# Variants of a minibinder against an MmcB-related protein

The target was the DNA repair protein MmcB-related protein from Alphaproteobacteria.

Target sequence: MAIVDLHAKNPTADGRQSERALLVRRGVQYLMKHMRNASISEMTLRNGRRADLICLTEKGEIWIIEIKSSIEDFRVDTKWPEYRDYCDRLFFATHAGVPLDIFPEDCGLLLADRYGAEVIRPAPEHRLPPARRKLLTLAFARNAAERLTSAELVLERLEAEGVTF

Starting minibinder: MSPEALRAQERARELLRRARRRIAKDPGARVGKKVLERLARELEEGRTEVQFDELADLSQKILDEIEANQ

This is the structural model for those sequences.
């Protein structure tokens, strides 16, 4: 059960687009899990930007997936090319309500709903320099481990308070 | 296949069947329906307990999402 009332979010922030983006992210996360890609949501990169999803594949490639839930969402982000310095492949992910032809052809494209995602267009590779990939892989591993520890401590606290899952 | 893999396969098949039945009632779930079709193909091609457990887990998550969206 969702404890958070969907209308309890800031209603003056683009709440429908935020909700749609979370559903797209969930669908993409299911696809990443199915592909055996490890993924982290909302990871802050060294340039200060936050990747919607950053993924590490079984082959050691780094992917970034940027979620755009509307035409305006895409158009206002003029800095998305900066993500190419932090991944071997860059995807946009969206839902059926957004025309797919607004997205650059030299990026991958995913179409998602709350249940999953499909690859519409594969992403071309722009291979990271080896030293940068090594640093990003280390940062990914440290971030993942820190999140896991935090989640385990939260679960232990909830279990001690009688909450079960 | 091992007996463990056969039991895992049957569990995955049942969960996938339920997920496909439930998602059919959601007219806006075009992508999710394609995902379940892919999982059904992988179920028939799978060989190991791990493969089947993964399919079952994915199917269960879709069922949970359907129930949360009621």
């Amino acid at each position: 059960m969702a404890i958070v009332d969907l209308h309890a979010k800031n209603p003056t922030a683009d709440g429908r687009q935020s909700e749609r983006a979370l559903l797209v992210r969930r669908g993409v996360q299911y696809l990443m899990k199915h592909m055996r890609n490890a993924s982290i949501s909302e990871m802050t990169l060294r340039n200060g930007r936050r990747a919607d999803l950053i993924c590490l594949t079984e082959k050691g490639e780094i992917w970034i997936i940027e979620i755009k839930s509307s035409i305006e969402d895409f158009r206002v982000d003029t800095k998305w090319p900066e993500y190419r310095d932090y991944c071997d492949r860059l995807f946009f992910a969206t839902h059926a309500g957004v025309p797919l032809d607004i997205f650059p052809e030299d990026c991958g494209l995913l179409l998602a709903d709350r249940y999953g995602a499909e690859v519409i267009r594969p992403a071309p590779e722009h291979r990271l320099p080896p030293a940068r990939r090594k640093l990003l892989t280390l940062a990914f591993a440290r971030n993942a481990a820190e999140r896991l520890t935090s989640a385990e401590l939260v679960l232990e606290r909830l279990e001690a308070e009688g909450v079960t899952f | 296949m091992s007996p463990e893999a056969l039991r895992a396969q049957e569990r995955a098949r049942e969960l996938l069947r339920r997920a496909r039945r439930r998602i059919a009632k959601d007219p806006g779930a075009r992508v999710g329906k394609k995902v379940l079709e892919r999982l059904a193909r992988e179920l028939e091609e799978g060989r190991t307990e791990v493969q089947f457990d993964e399919l079952a887990d994915l199917s269960q998550k879709i069922l949970d999402e359907i129930e949360a969206n009621q």

All structures and binding changes here were predicted computationally, not measured.

## 1. K34L

The first swap replaced Lys34 in binder helix 2, whose contacts were unknown because the starting design could not be reliably placed on the target. Predicted binding was greatly improved, and this variant became the running best. Leu34 lay against target Glu118, probably covering the nonpolar stem of that side chain.

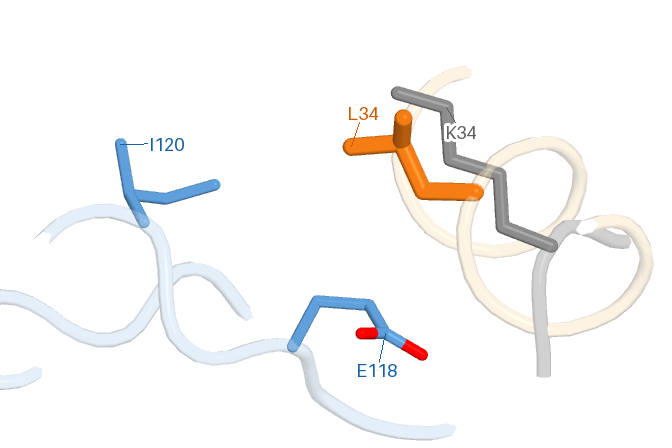
K34L near target Glu118 and Ile120, with the old side chain gray, the new one orange and target residues blue. Only one of the repeated predictions is pictured each time, with dashes for its possible hydrogen bonds; the text goes by what most predictions agree on, which may be fewer bonds.

## 2. R30E

Arg30, in binder helix 2, only grazed target Asp113. Reversing its charge was predicted to be neutral, and the swap was not kept. Glu30 was equally peripheral, which may explain why its charge mattered little, although some polar contacts shifted elsewhere.

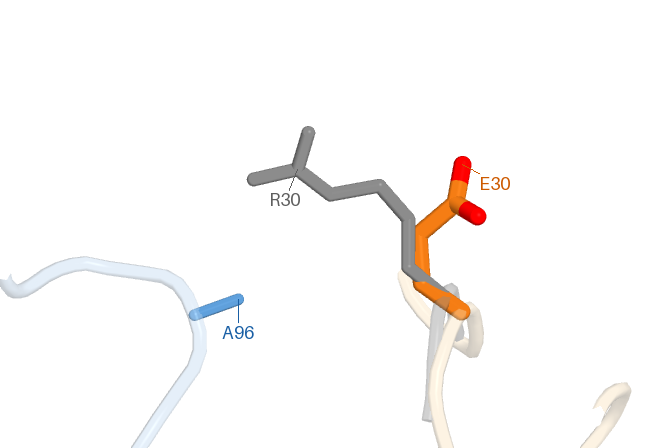
R30E beside target Ala96.

## 3. R30E/L55I/L58F

This variant combined R30E with two swaps in binder helix 3, where Leu55 had no consistent target contact and Leu58 rested on target His34. The result was a predicted gain, and all three were carried forward. Ile55 brushed His34, while Phe58 reached both target Tyr30 and His34. A ring between two aromatic neighbours was a plausible explanation, but L58F was not tested alone.

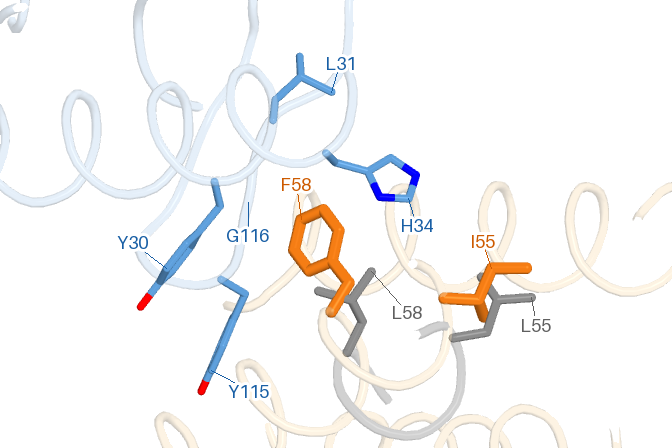
L58F and L55I near target Tyr30, Leu31 and His34.

## 4. G32A/K61G/N69D

In binder helix 2, Gly32 made a backbone hydrogen bond to target Asp113. In helix 3, Lys61 lay against target Tyr30 and Lys33, and Asn69 against target Arg114. Predicted binding was sharply reduced, leaving no dependable model of the complex. Alanine may have crowded the backbone contact, or glycine loosened helix 3, but the effects could not be separated.

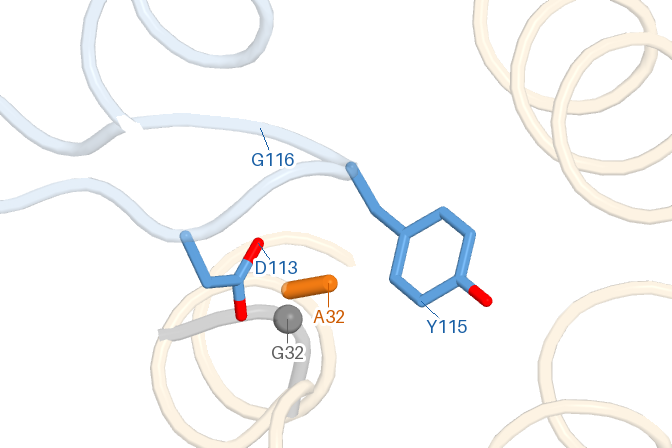
G32A near target Asp113, Tyr115 and Gly116.

## 5. I23V/L34A/R38Y

Binder Ile23, in helix 1, touched target Tyr115, and binder Leu34 touched target Glu118. Arg38, in binder helix 2, formed a salt bridge with Glu118 and a hydrogen bond to the backbone of target Ala117. The combination was predicted to be strongly deleterious, and the binder's placement became uncertain. Changing two partners of Glu118 together may have undone that patch.

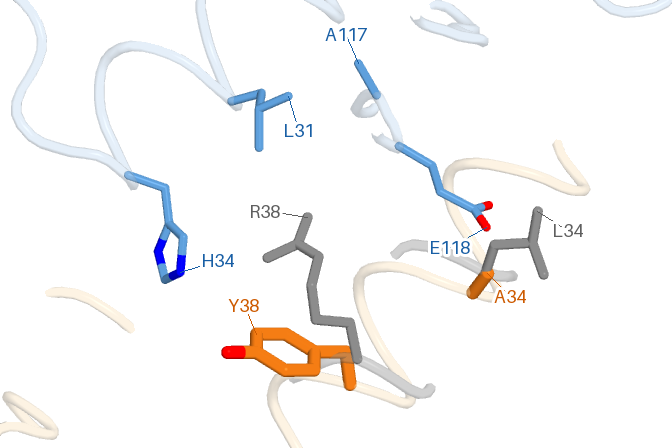
R38Y and L34A near target Ala117 and Glu118.

## 6. L34K

Binder Leu34, which leaned on target Glu118, was returned to lysine. This was expected to reduce affinity. Lys34 formed a salt bridge with Glu118, but binder Val35 and Arg38 lost their packing against that residue, and Val35 also left target Ala117. The charge pair apparently did not make up for the looser fit.

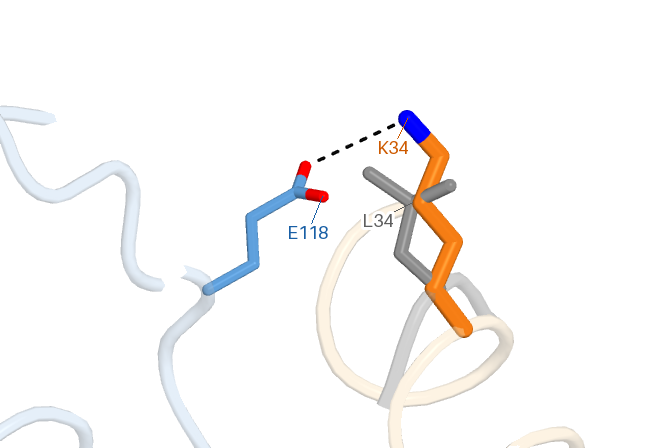
L34K beside target Glu118.

## 7. G32R/L39S/E65W

In binder helix 2, Gly32 bonded to target Asp113 and Leu39 touched target His34. Glu65, in binder helix 3, formed salt bridges with target Arg26 and Arg114. A large predicted loss followed, with no credible docked arrangement. Crowding at position 32, less nonpolar surface at 39 and lost charge pairing at 65 were all possible causes.

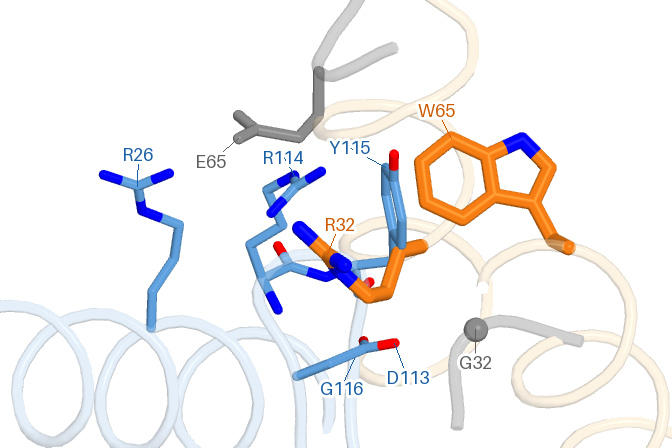
E65W and G32R overlaid on the earlier design's pose, near target Arg26, Asp113 and Arg114.

## 8. R38Y

Here only binder Arg38 changed, the residue linking target Glu118 and the Ala117 backbone. Predicted binding fell steeply, and the complex could not be modelled with confidence. Tyrosine lacks arginine's positive charge and multiple hydrogen-bond donors, so it probably could not serve both partners. This swap alone could have accounted for the loss in variant 5.

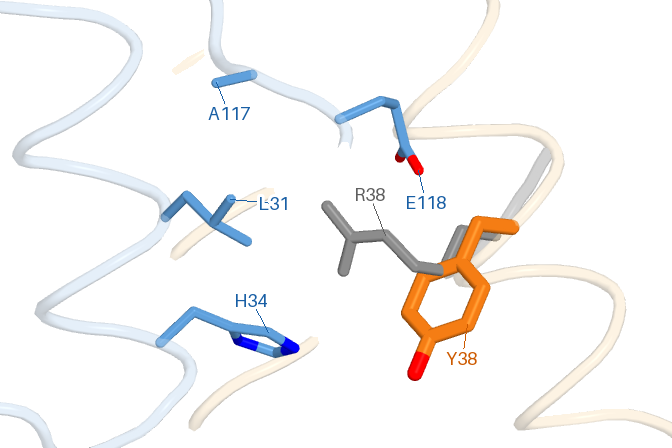
R38Y overlaid on the earlier design's pose, near target His34, Ala117 and Glu118.

## 9. E30N/R38K/E65H

Binder Glu30 skimmed target Ala96 and Asp113, while binder Arg38 paired with target Glu118, and binder Glu65 with target Arg26 and Arg114. These swaps were expected to reduce affinity greatly, and no reliable pose emerged. Lysine may have lacked arginine's reach and bonding geometry despite keeping its charge, though the other swaps could have contributed.

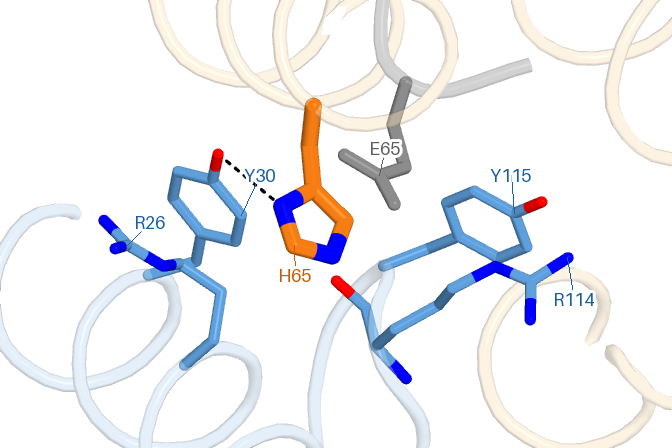
E65H near target Arg26, Tyr30, Arg114 and Tyr115.

## 10. E54L

Glu54, in binder helix 3, formed a salt bridge with target Arg36. Leucine brought a large predicted gain and entered the running best. Leu54 nestled against target His34 and Arg36, with a backbone hydrogen bond to His34. Covering the ring and the arginine's aliphatic stem was probably worth more than a charge pair competing with water.

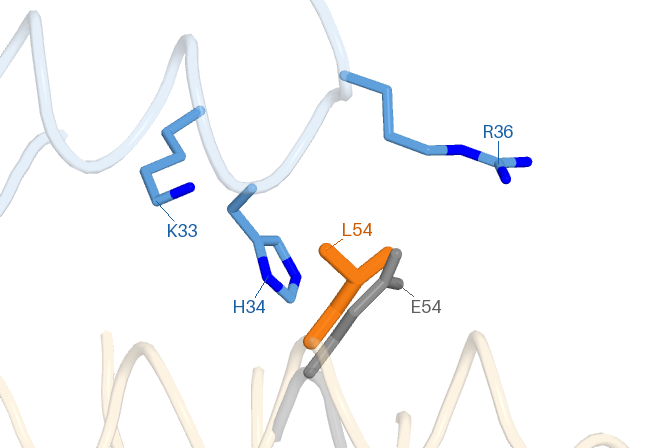
E54L near target Lys33, His34 and Arg36.

## 11. I66Y

Ile66, in binder helix 3, contacted target Tyr115. With tyrosine there, predicted binding was essentially unchanged, so isoleucine stayed. Tyr66 met the same ring, suggesting that the smaller side chain already sufficed.

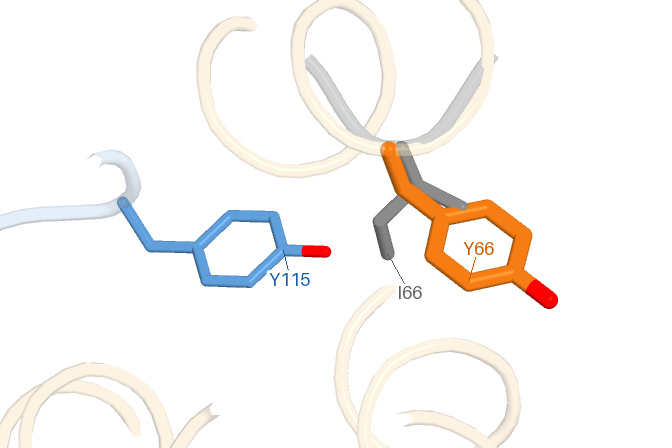
I66Y beside target Tyr115.

## 12. E65L

Binder Glu65 paired with target Arg26 and Arg114 and also touched target Tyr115. Leucine was predicted to be neutral and was not adopted. Leu65 sat against target Tyr30 and Tyr115, so nonpolar contact may have offset the missing salt bridges.

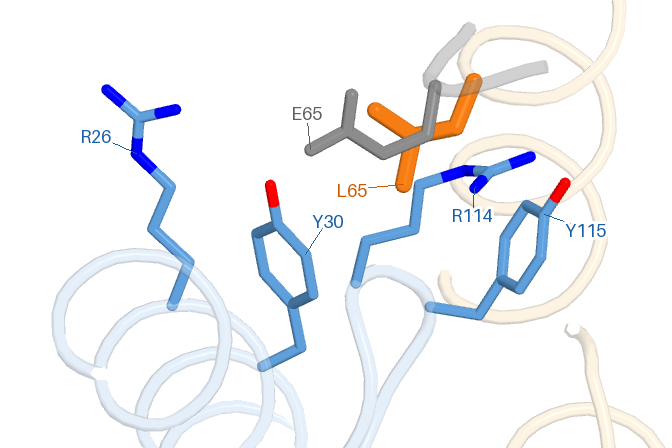
E65L among target Arg26, Tyr30, Arg114 and Tyr115.

## 13. I23V/D26P/F58W

Binder Ile23 touched target Tyr115, and Asp26, in a binder loop, hydrogen-bonded to it. Binder Phe58 sat among target Tyr30, Leu31, His34 and Gly116. Predicted binding was greatly reduced. Val23 lost steady contact and Pro26 only grazed Tyr115. Trp58 kept its neighbours and added a hydrogen bond to the Tyr115 backbone, but binder Leu34, Arg38 and Leu39 lost packing contacts. Either the bulkier ring or the altered helix 1 and loop might have displaced helix 2.

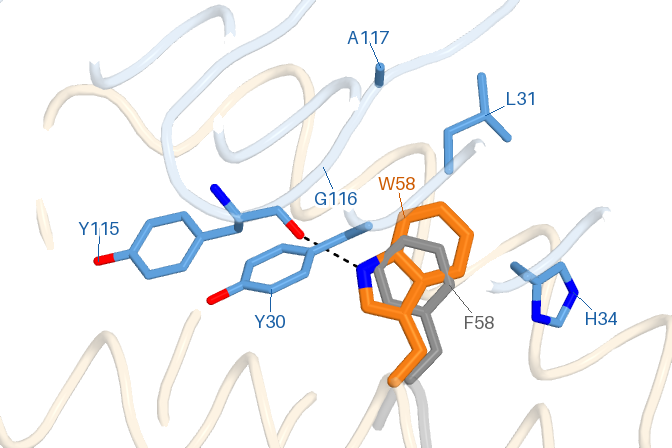
F58W among target Tyr30, Leu31, His34, Tyr115 and Gly116.

## 14. N69Q

Asn69, near the end of binder helix 3, lay against target Arg114 and hydrogen-bonded to it. Lengthening it to glutamine left predicted binding about the same, and the running best stood. Gln69 kept the contact without the bond, which therefore seemed dispensable.

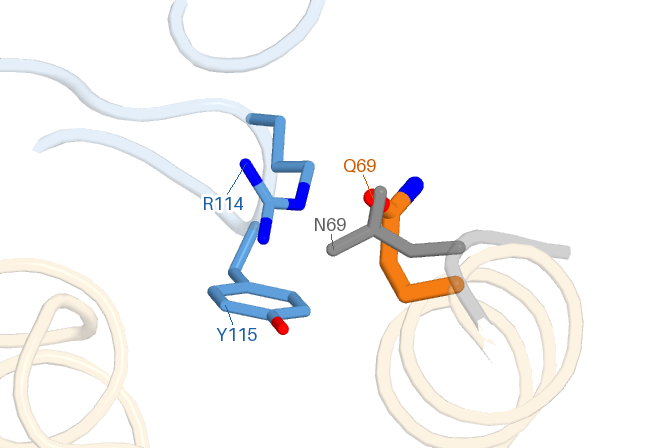
N69Q near target Arg114 and Tyr115.

## 15. E65K

This swap reversed the charge of binder Glu65, the partner of target Arg26 and Arg114. It was predicted to be deleterious. Lys65 retained only the contact with target Tyr115, and binder Arg38 lost its bond to target Ala117. Unlike leucine, lysine brought positive charge toward the arginines, a likely reason for the difference.

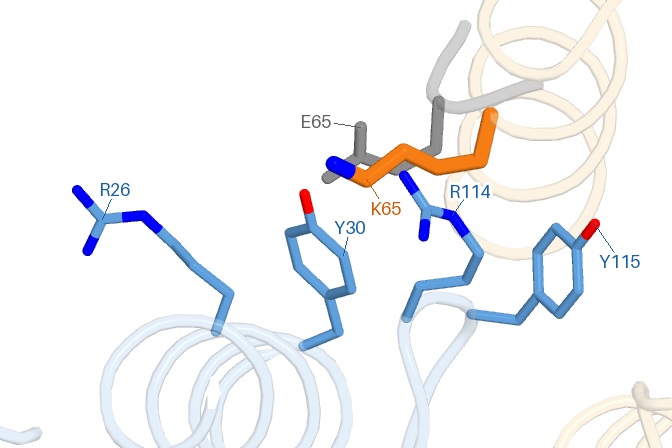
E65K near target Arg26, Arg114 and Tyr115.

## 16. E30K

Binder Glu30 made glancing contact with target Ala96 and Asp113. Lysine produced no appreciable predicted change and was set aside. Lys30 just reached Asp113, again suggesting that this edge position accepted either charge.

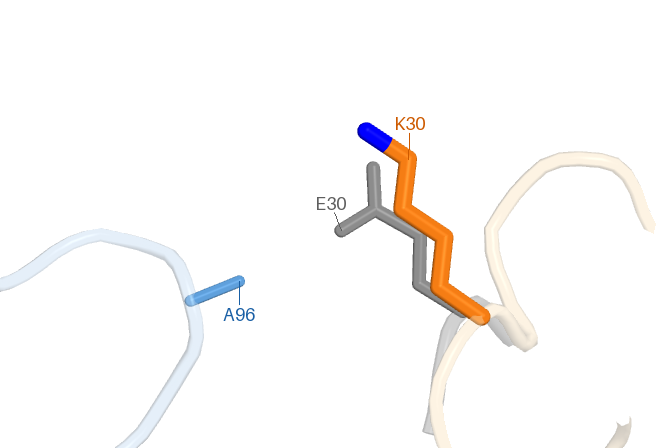
E30K beside target Ala96.

## 17. E30W

The same lightly engaged binder Glu30 was swapped for tryptophan. The outcome was a predicted loss. Trp30 settled against target Leu111, while binder Arg38 traded its bond to the target Ala117 backbone for one to target His34. Accommodating the large ring may have disturbed a more valuable contact.

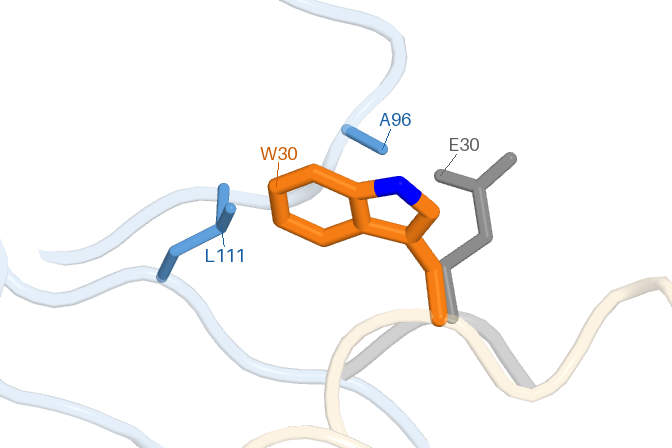
E30W near target Ala96 and Leu111.

## 18. F58M

Methionine replaced binder Phe58, which spanned target Tyr30, Leu31, His34 and Gly116. Predicted binding was reduced. Met58 reached only Tyr30, suggesting that a slender, flexible chain could not fill the site as the ring had.

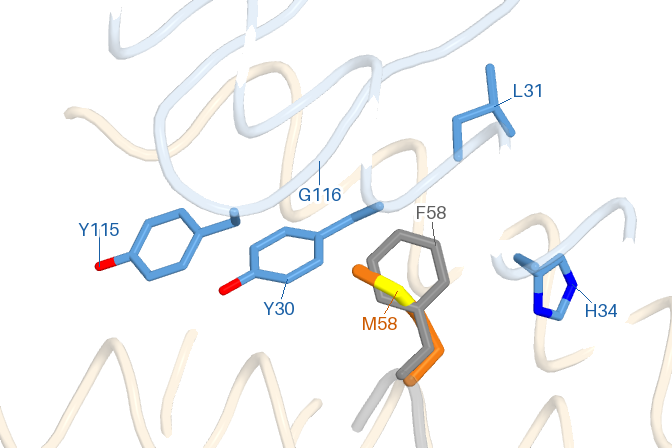
F58M among target Tyr30, Leu31, His34 and Gly116.

## 19. G32N/L54Y/F58L

Binder Gly32 bonded to target Asp113, binder Leu54 covered target His34 and Arg36, and binder Phe58 filled the site beside target Tyr30. Replacing all three caused a large predicted loss and left the binding geometry unresolved. Added bulk at 32 or 54, or the missing ring at 58, could each have contributed.

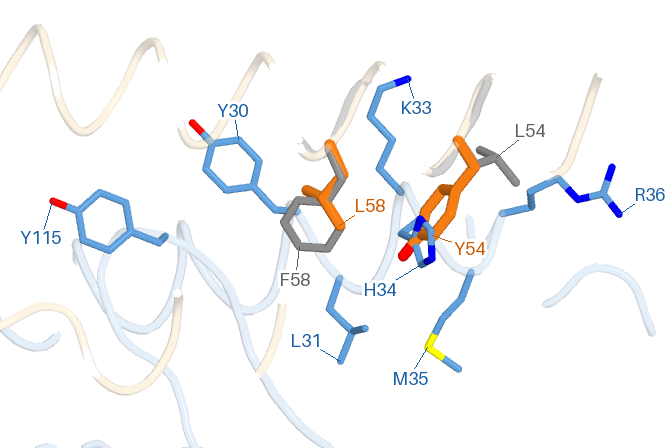
F58L and L54Y overlaid on the earlier design's pose, near target Tyr30, His34 and Arg36.

## The overall best and what the predictions favored

Variant 10 was the overall best, carrying R30E/K34L/E54L/L55I/L58F, with predicted binding far above that of the start.

Final sequence: MSPEALRAQERARELLRRARRRIAKDPGAEVGKLVLERLARELEEGRTEVQFDLIADFSQKILDEIEANQ

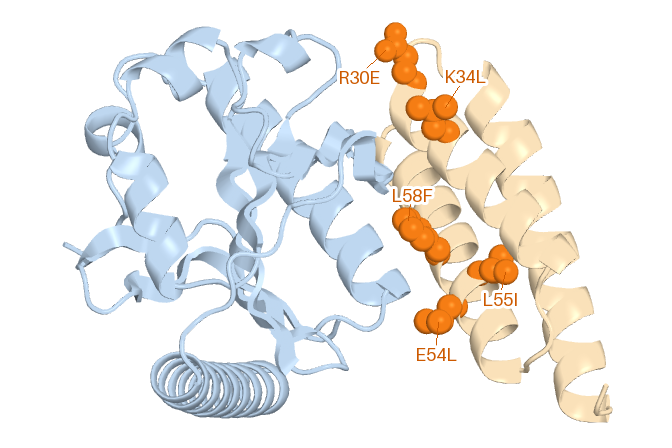
The final complex, with the target pale blue, the binder pale orange and side chains differing from the start as orange spheres.

Along the target stretch from Leu111 to Glu118, the predictions favored a close fit by binder helix 2: leucine rather than lysine at 34, and arginine at 38 to engage target Glu118 and Ala117. Binder Val31 and Val35 added nonpolar contact, and Val31 and Gly32 made backbone bonds to target Asp113. Every variant replacing Gly32 fared poorly, though always alongside other swaps.

On the target helix bearing Tyr30 and His34, the predictions favored leucine over glutamate at binder position 54 and phenylalanine over methionine at 58. Target Tyr115 was surrounded by binder Ile23, Ala29, Ile62 and Ile66, with a hydrogen bond from binder Asp26.

Elsewhere on the binder, position 65 accepted glutamate or leucine, and position 30 either charge. The predictions argued against lysine at 65, tryptophan at 30 and tyrosine at 38, and against choosing a salt bridge over snug nonpolar packing at 34 or 54.